The target was the putative phosphatase YieH from Flavobacteriaceae.

Target sequence: MKQYKCVIFDCDGVLVDSEPVSIQVLVDIANEYGANIDLAYGMEHFKGSFFDACKRMISELAQKELPDSLESEYRQRSLKLLKKI

Starting nanobody, numbered sequentially: QVQLQESGGGLVQAGGSLRLSCTVSGRTSSVFAMGWFRQAAGKGREFVAAMYWRSGNAYHTDSVKGRFTISKDSAKNTMYLQMNSLKPEDTAVYYCAHLLSIASKITEDSAENWGQGTQVTVSS

Structure prediction before any mutation:
């Protein structure tokens, strides 16, 4: 798997630095499952990573399995939040 | 889509307490975060408290400094705001809201939808 794939182009836009809402949504997801982290932590640890790597990290922080549908939820919430702000 | 209904507002003397309730109905599986805002006469709605629905992790604005506590009863799909040591400056219409995100600064723009509001009046 290529972690730099997202950084270079499109990627799923989800973790490209130009979309700060993406980190916001990941921090929200982590805290919804009990990880108790803040935006600064998310900016340091999720920025520039592929979604699957962030999912594993969140799962470890929260000590819970995350659903297979999480990536689609993340994309929908990121888009909705971006349109709102 | 969810529907929100506040209750529990009223008139109370300074130093008193009230507990607000917000019943959540409709598509409750889509609820990520919930919060309370308040609007004093002539002002915008300001953030009071918020929580992640699944984990219960909660946050409160500095001006309610340990006097207000947000909580929930998942079995009843109800969020609460326990307000203690009330002051006249707490007088406002209190709104519950379904929030899109609470990871950064929470403003009216963070809310996807709102309840109707319940008046809290604190007399001196």
């Amino acid at each position: 798997m290529k972690q730099y794939k997202c950084v270079i182009f499109d990627c799923d836009g989800v973790l490209v630095d130009s979309e700060p809402v993406s980190i916001q949504v990941l921090v929200d997801i982590a805290n919804e499952y009990g990880a108790n982290i803040d935006l600064a932590y998310g900016m340091e640890h999720f920025k520039g990573s592929f979604f699957d790597a962030c999912k594993r990290m969140i799962s470890e922080l929260a000590q819970k399995e995350l659903p297979d549908s999480l990536e689609s939820e993340y994309r929908q919430r990121s888009l909705k939040l971006l349109k709102k702000i | 889509q969810v529907q929100l209904q506040e209750s529990g507002g009223g008139l109370v003397q300074a130093g008193g307490s009230l507990r607000l309730s917000c019943t959540v109905s409709g598509r409750t599986s889509s609820v990520f975060a919930m919060g309370w805002f308040r609007q004093a006469a002539g002002k915008g709605r300001e953030f009071v408290a918020a929580m992640y629905w699944r984990s219960g992790n909660a946050y409160h604005t500095d001006s309610v400094k340990g006097r207000f506590t947000i909580s929930k009863d998942s079995a009843k799909n109800t969020m609460y705001l326990q307000m203690n040591s009330l002051k006249p400056e707490d007088t406002a219409v209190y709104y519950c809201a379904h929030l899109l995100s609470i990871a950064s600064k929470i403003t009216e723009d963070s809310a996807e939808n709102w309840g109707q509001g319940t008046q809290v009046t604190v007399s001196s």

The structures and binding effects described here, however plausible, were computed and not measured.

## Design 1: Ser55Met/Asn57Trp

In the nanobody's CDR2, Ser55 lay against the target's Glu32 and hydrogen-bonded to the backbone of Asn31 and Glu32, while Asn57 only grazed Asn31 and Asn36. Predicted binding was much weaker with this pair of replacements, so the starting sequence remained the parent, the best design so far. No reliable complex emerged. Either larger side chain may have crowded the site.

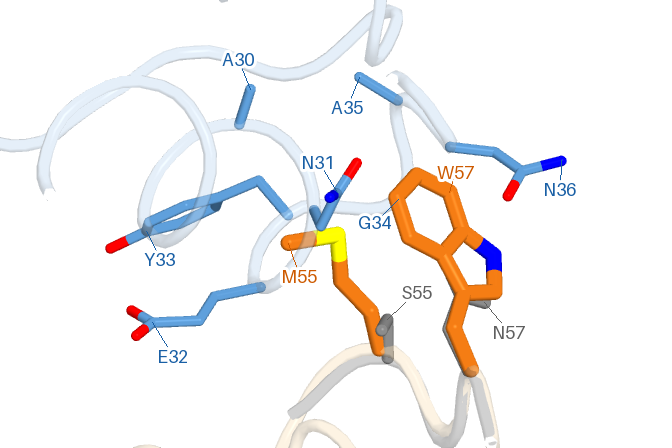
Ser55Met/Asn57Trp laid onto the parent's pose near target residues Ala30 to Asn36, with old side chains gray, new ones orange and the target blue. Throughout, dashed lines are the polar contacts of just the one model drawn; the description keeps to bonds found in a majority of the models.

## Design 2: Ser101Ile

Ser101 in CDR3 hydrogen-bonded to the target's Gln24 and Asp28 and touched Leu81. Isoleucine was predicted to weaken binding greatly and was dropped. Its placement was uncertain, but a side chain without a hydroxyl cannot make serine's hydrogen bonds, which probably outweighed any hydrophobic benefit near Leu81.

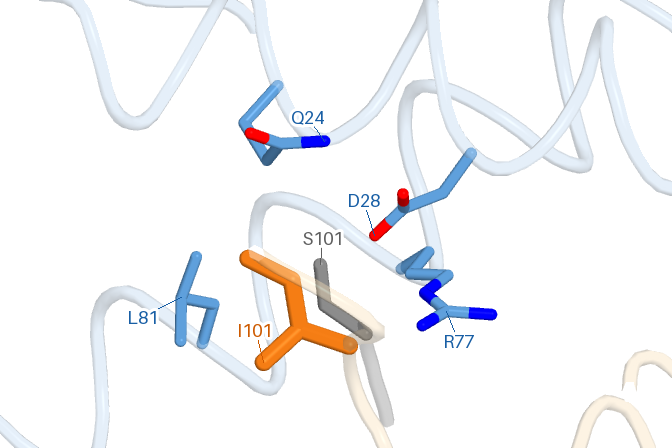
Ser101Ile with target residues Gln24, Asp28, Arg77 and Leu81.

## Design 3: Arg54Gly/Tyr59Trp

In CDR2, Arg54 rested against the target's Glu32 and Tyr33, and Tyr59 brushed Asn31 and Asn36. The variant came out far behind in the prediction and could not be docked convincingly. Glycine removes a contacting side chain and loosens the loop, although the tryptophan could also have been responsible.

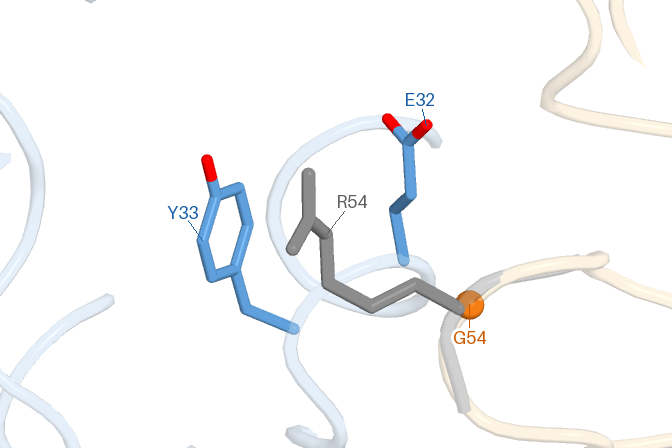
Arg54Gly beside target residues Glu32 and Tyr33.

## Design 4: Ala103Gly

Ala103 in CDR3 sat against the target's Gln24 and Val27, with its backbone hydrogen-bonded to Asp28. The replacement was predicted to be harmful and was not kept. Glycine retained only a faint contact with Gln24. The nanobody's Ser101 and Ser104 lost their hydrogen bonds to that residue, while the Ile102 backbone gained one. Alanine's methyl group probably helped to seat the whole loop.

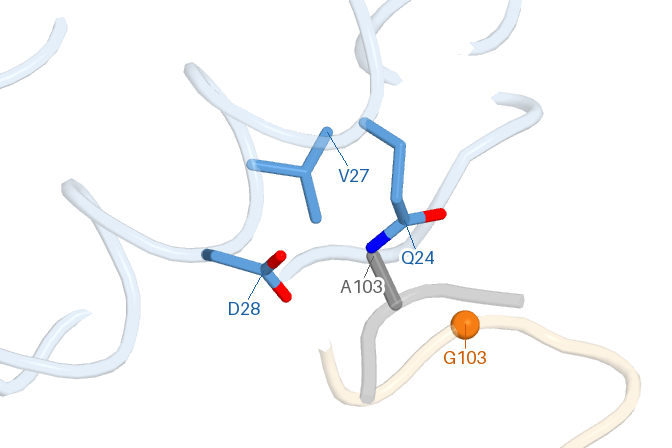
Ala103Gly with target residues Gln24, Val27 and Asp28.

## Design 5: Ser55Tyr/Glu112Gln

Ser55 held the target's backbone at Asn31 and Glu32, and Glu112 in CDR3 formed a salt bridge with the target's Lys80. This design scored far below the parent in the prediction, with no dependable binding geometry. It both enlarged a closely fitted residue and removed a complementary charge, so the two costs could not be separated.

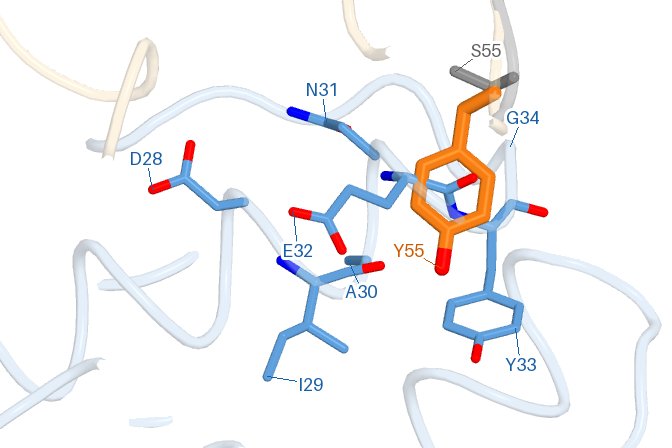
Ser55Tyr laid onto the parent's pose beside target residues Asp28 to Gly34.

## Design 6: Asn57Tyr

Asn57 made only marginal contact with the target's Asn31 and Asn36. Tyrosine was predicted to be very harmful, and the model could not settle on a complex. So little contact was at stake that its loss hardly explains the result; perhaps the ring did not fit.

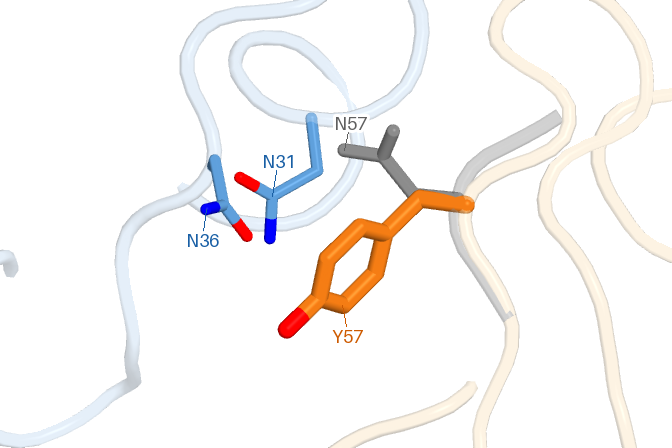
Asn57Tyr laid onto the parent's pose near target residues Asn31 and Asn36.

## Design 7: Ser101Ile/Asp109Gln

This design combined the replacement of Ser101, the partner of the target's Gln24 and Asp28, with that of CDR3's Asp109, which skimmed the target's Lys84. Predicted binding was again much weaker, and the arrangement unresolved. Ser101Ile alone had done likewise, so all that could be said of Asp109Gln was that it offered no rescue.

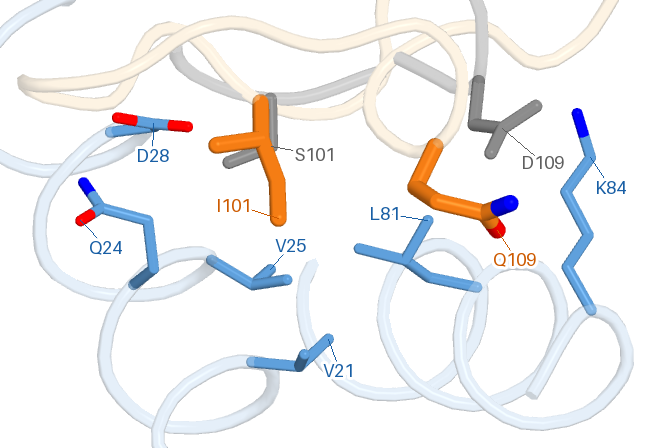
Ser101Ile/Asp109Gln with target residues including Gln24, Asp28, Leu81 and Lys84.

## Design 8: Phe32Gln/Arg54Trp

The nanobody's Phe32, in CDR1, leaned on the target's Glu32 and Arg77, and Arg54 on Glu32 and Tyr33. The pair came out behind in the prediction and was set aside. Gln32 kept both contacts, whereas Trp54 lost Tyr33 and scarcely reached Glu32. A flexible, positive arginine may suit this acidic spot better, though the loss of phenylalanine's ring could also have mattered.

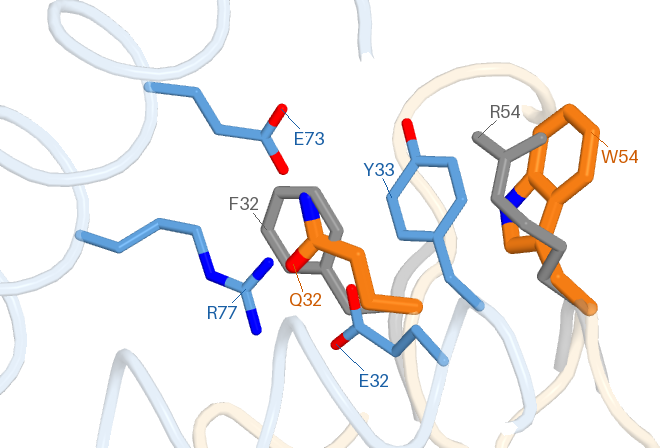
Phe32Gln/Arg54Trp with target residues Glu32, Tyr33, Glu73 and Arg77.

## Design 9: Tyr52Asn/Arg54Val

Tyr52 in CDR2 covered the target's Asp28, Asn31 and Glu32 and hydrogen-bonded to the first two, while Arg54 reached Glu32 and Tyr33. Shortening both was predicted to weaken binding sharply. No trustworthy structure resulted, but the smaller residues probably could not span the same stretch of helix.

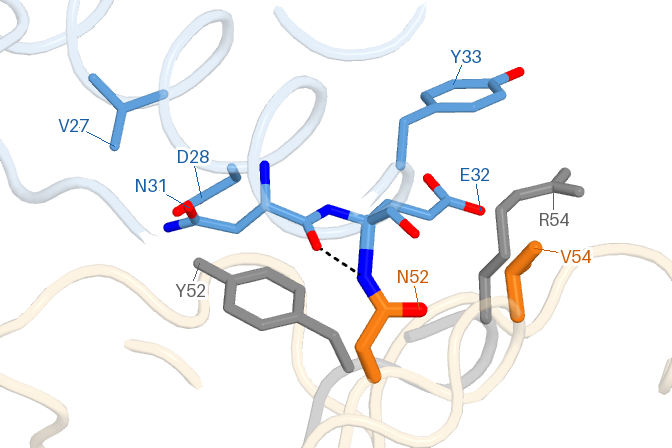
Tyr52Asn/Arg54Val with target residues Val27, Asp28, Asn31, Glu32 and Tyr33.

## Design 10: Phe32Tyr/Tyr52Leu

The nanobody's Phe32 touched the target's Glu32 and Arg77, and Tyr52 supplied hydrogen bonds to Asp28 and Asn31. The variant fell far behind in the prediction, its orientation left in doubt, and the parent was still unchanged. Leucine lacks both the ring and the hydroxyl of tyrosine, a plausible cause, although the hydroxyl added at position 32 was not tested separately.

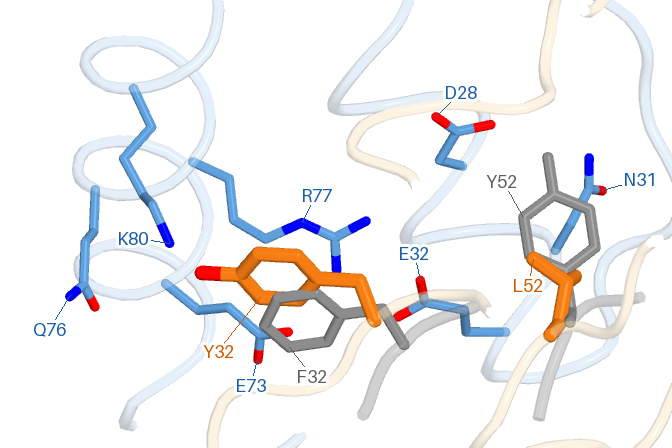
Phe32Tyr/Tyr52Leu with target residues including Asp28, Asn31, Glu32 and Arg77.

## Design 11: Asn57Ile/Ser104Gly

Asn57 lay just within reach of the target's Asn31 and Asn36, and Ser104 in CDR3 touched and hydrogen-bonded to the target's Gln24. Together the replacements were predicted to strengthen binding, and this design became the parent. Ile57 nestled against Asn31, Gly34 and Asn36, where the target's helix gives way to a loop, while Gly104 nearly lost touch with Gln24. A compact hydrophobic side chain may have filled space at 57, but neither replacement was tested alone.

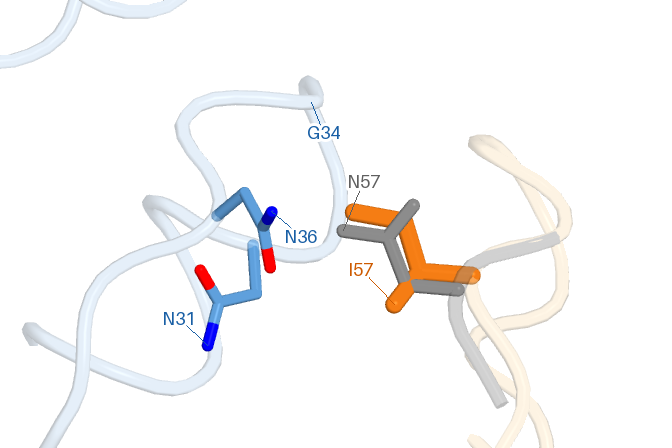
Asn57Ile with target residues Asn31, Gly34 and Asn36.

## Design 12: Ser55Thr/Ile57Glu

In the new parent, Ser55 still bonded to the target's backbone, and Ile57 met Asn31, Gly34 and Asn36. Predicted binding was far weaker, and both replacements were discarded. Thr55 lost the hydrogen bonds, and both new residues merely brushed the target. Threonine's branch may have pushed the loop away, or glutamate may have been unwelcome on an already acidic face.

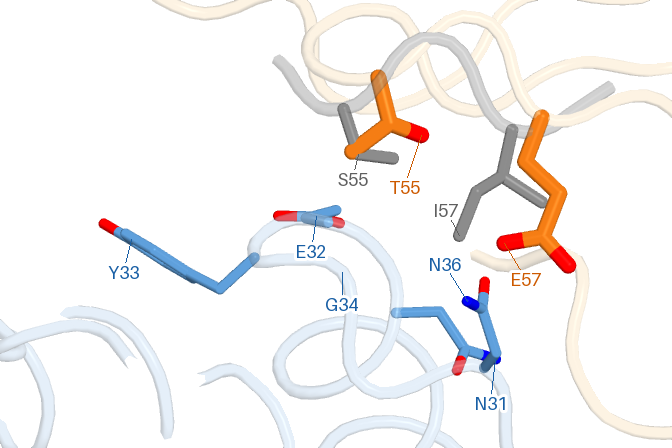
Ser55Thr/Ile57Glu with target residues Asn31 to Gly34 and Asn36.

## Design 13: Ser29Asp/Glu112Asp

Ser29 in CDR1 had no persistent contact with the target, while Glu112 paired with the target's Lys80. This design scored above the parent in the prediction and replaced it. Asp112 kept the salt bridge, Asp29 made no lasting contact, and the nanobody's Phe32 lost touch with the target's Glu32. These contacts did not explain the gain, although a shorter acid might give up less freedom on pairing.

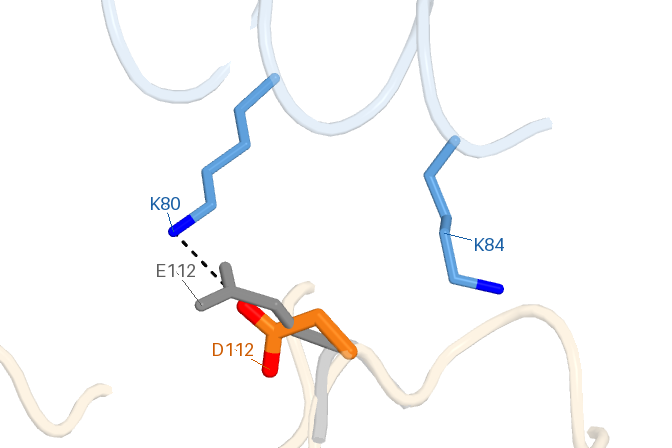
Glu112Asp with target residues Lys80 and Lys84.

## Design 14: Ile57Arg

Ile57 fitted against the target's Asn31, Gly34 and Asn36. Arginine was predicted to weaken binding, so isoleucine stayed. Arg57 touched and hydrogen-bonded to Asn36 but gave up the other two contacts. An exposed hydrogen bond, which competes with water, was apparently worth less than the snug fit.

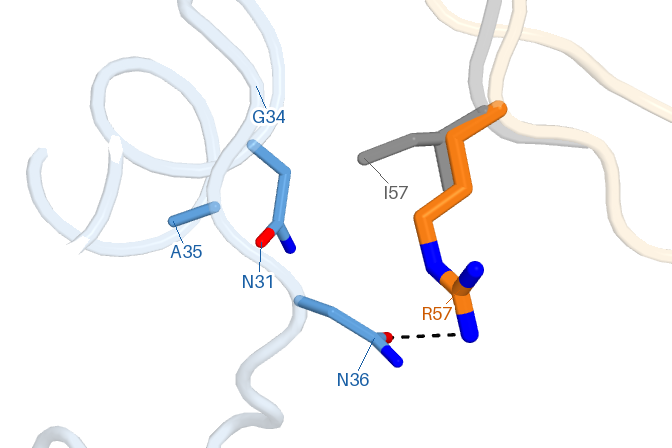
Ile57Arg with target residues Asn31, Gly34, Ala35 and Asn36.

## Design 15: Gly104Gln/Asp112Tyr

Gly104 hardly met the target's Gln24, and Asp112 formed the salt bridge with Lys80. The combination was predicted to be very harmful and was rejected. Gln104 gained a hydrogen bond to Gln24, and the nanobody's Phe32 regained the target's Glu32, but Tyr112 could only rest against Lys80. The lost charge pair was a likely cost, though glycine's flexibility was lost too.

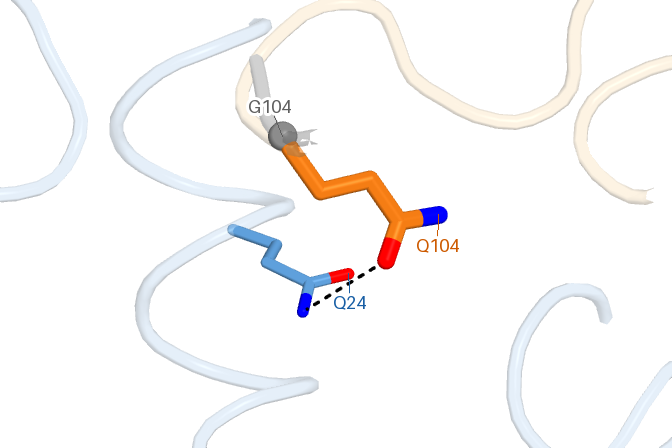
Gly104Gln beside target residue Gln24.

## Design 16: Ser101Tyr

In this parent, Ser101 hydrogen-bonded to the target's Gln24 and Asp28 and touched Gln24 and Leu81. Tyrosine came out far behind in the prediction. It kept contact with Gln24 and Leu81 but made neither hydrogen bond, and new contacts from the nanobody's Phe32 to the target's Asp28 and Glu32 did not compensate. Taken with the isoleucine result, this suggested a need for a hydroxyl close to the backbone.

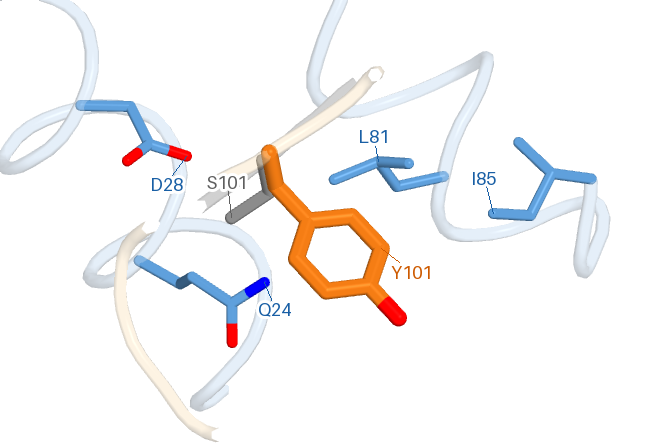
Ser101Tyr with target residues Gln24, Asp28, Leu81 and Ile85.

## Design 17: Ser55Lys

Ser55 sat close against the target's Glu32, bonded to its backbone and that of Asn31. Lysine was predicted to weaken binding severely and gave no credible complex. Even a charge complementary to Glu32 did not help. As with methionine, tyrosine and threonine, the side chain was probably too large for so close an approach.

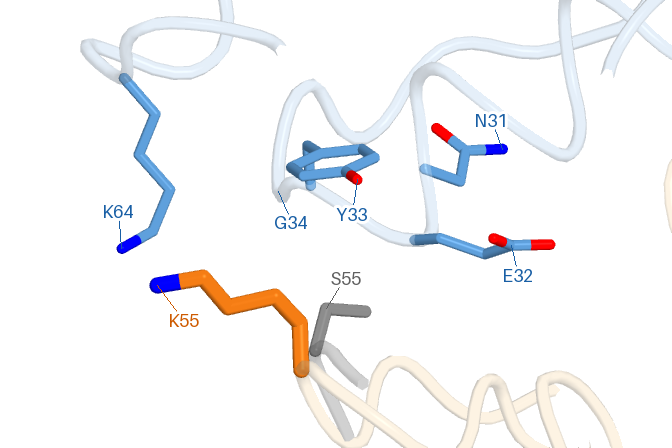
Ser55Lys with target residues Asn31 to Gly34 and Lys64.

## Design 18: Ser110Leu

Ser110 in CDR3 made no consistent contact with the target. Leucine was predicted to be helpful and was carried into the next parent. It lightly touched the target's Leu81 and Ile85, and may have sheltered this hydrophobic patch, though such sparse contact makes the explanation tentative.

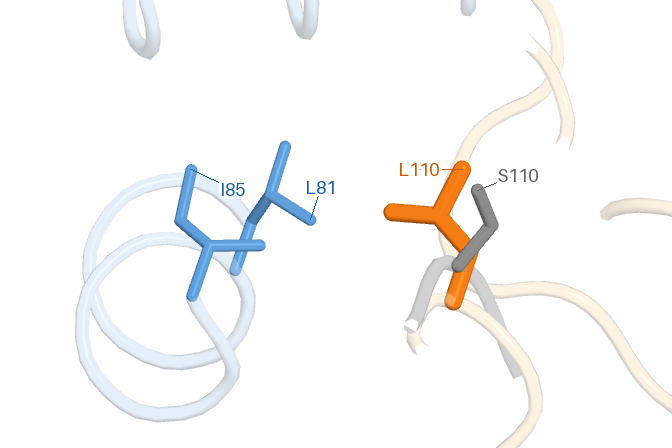
Ser110Leu with target residues Leu81 and Ile85.

## Design 19: Arg54Phe/Ala103Asn

Arg54 lay along the target's Glu32 and Tyr33, while Ala103 touched Val27 and bonded through its backbone to Asp28. Predicted binding was weaker, and the parent was retained. Asn103 preserved those interactions and added hydrogen bonds to Asp28 and the Gln24 backbone, but Phe54, like tryptophan earlier, only grazed Glu32. That loss may have dominated, although asparagine's own effect remained unknown.

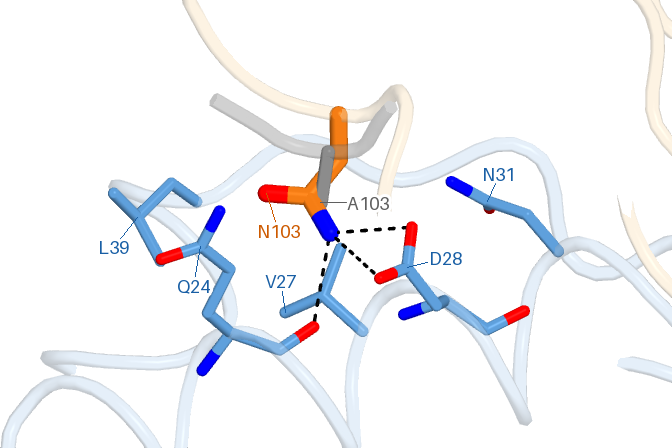
Ala103Asn with target residues Gln24, Val27, Asp28, Asn31 and Leu39.

## What the predictions favor

Design 18 was the best overall, carrying Ser29Asp/Asn57Ile/Ser104Gly/Ser110Leu/Glu112Asp. Its interface was modelled with confidence, and it scored far above the starting nanobody in the prediction.

Final sequence: QVQLQESGGGLVQAGGSLRLSCTVSGRTDSVFAMGWFRQAAGKGREFVAAMYWRSGIAYHTDSVKGRFTISKDSAKNTMYLQMNSLKPEDTAVYYCAHLLSIAGKITEDLADNWGQGTQVTVSS

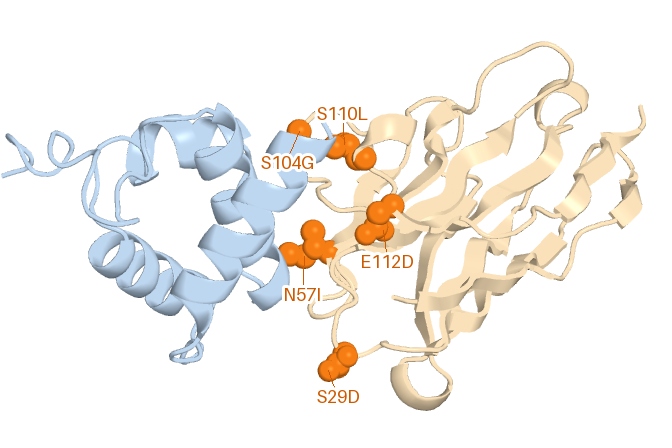
The final complex, with the target pale blue, the nanobody pale orange and side chains that differ from the start as orange spheres.

The predictions favored a close polar fit to the target's helix from Gln24 to Glu32. Its Asp28 was the hub, accepting hydrogen bonds from the nanobody's Tyr52, Ser101 and the backbone of Ile102 and Ala103. Small serines were preferred at nanobody positions 55 and 101, and alanine over glycine at 103. Tyr52 and Arg54 appeared worth keeping, although they were replaced only in pairs.

On the target's other contacted helix, Arg77 met the nanobody's Phe32, Lys80 and Lys84 met Leu100, and Lys84 bonded to the Ala111 backbone. Lys80 appeared to prefer an acidic partner at 112. At the margins, aliphatic side chains were favored: isoleucine at 57 and leucine at 110.

The predictions argued against bulk at 55 or 101, aromatic or charged residues at 57, and trading a close fit for extra hydrogen bonds.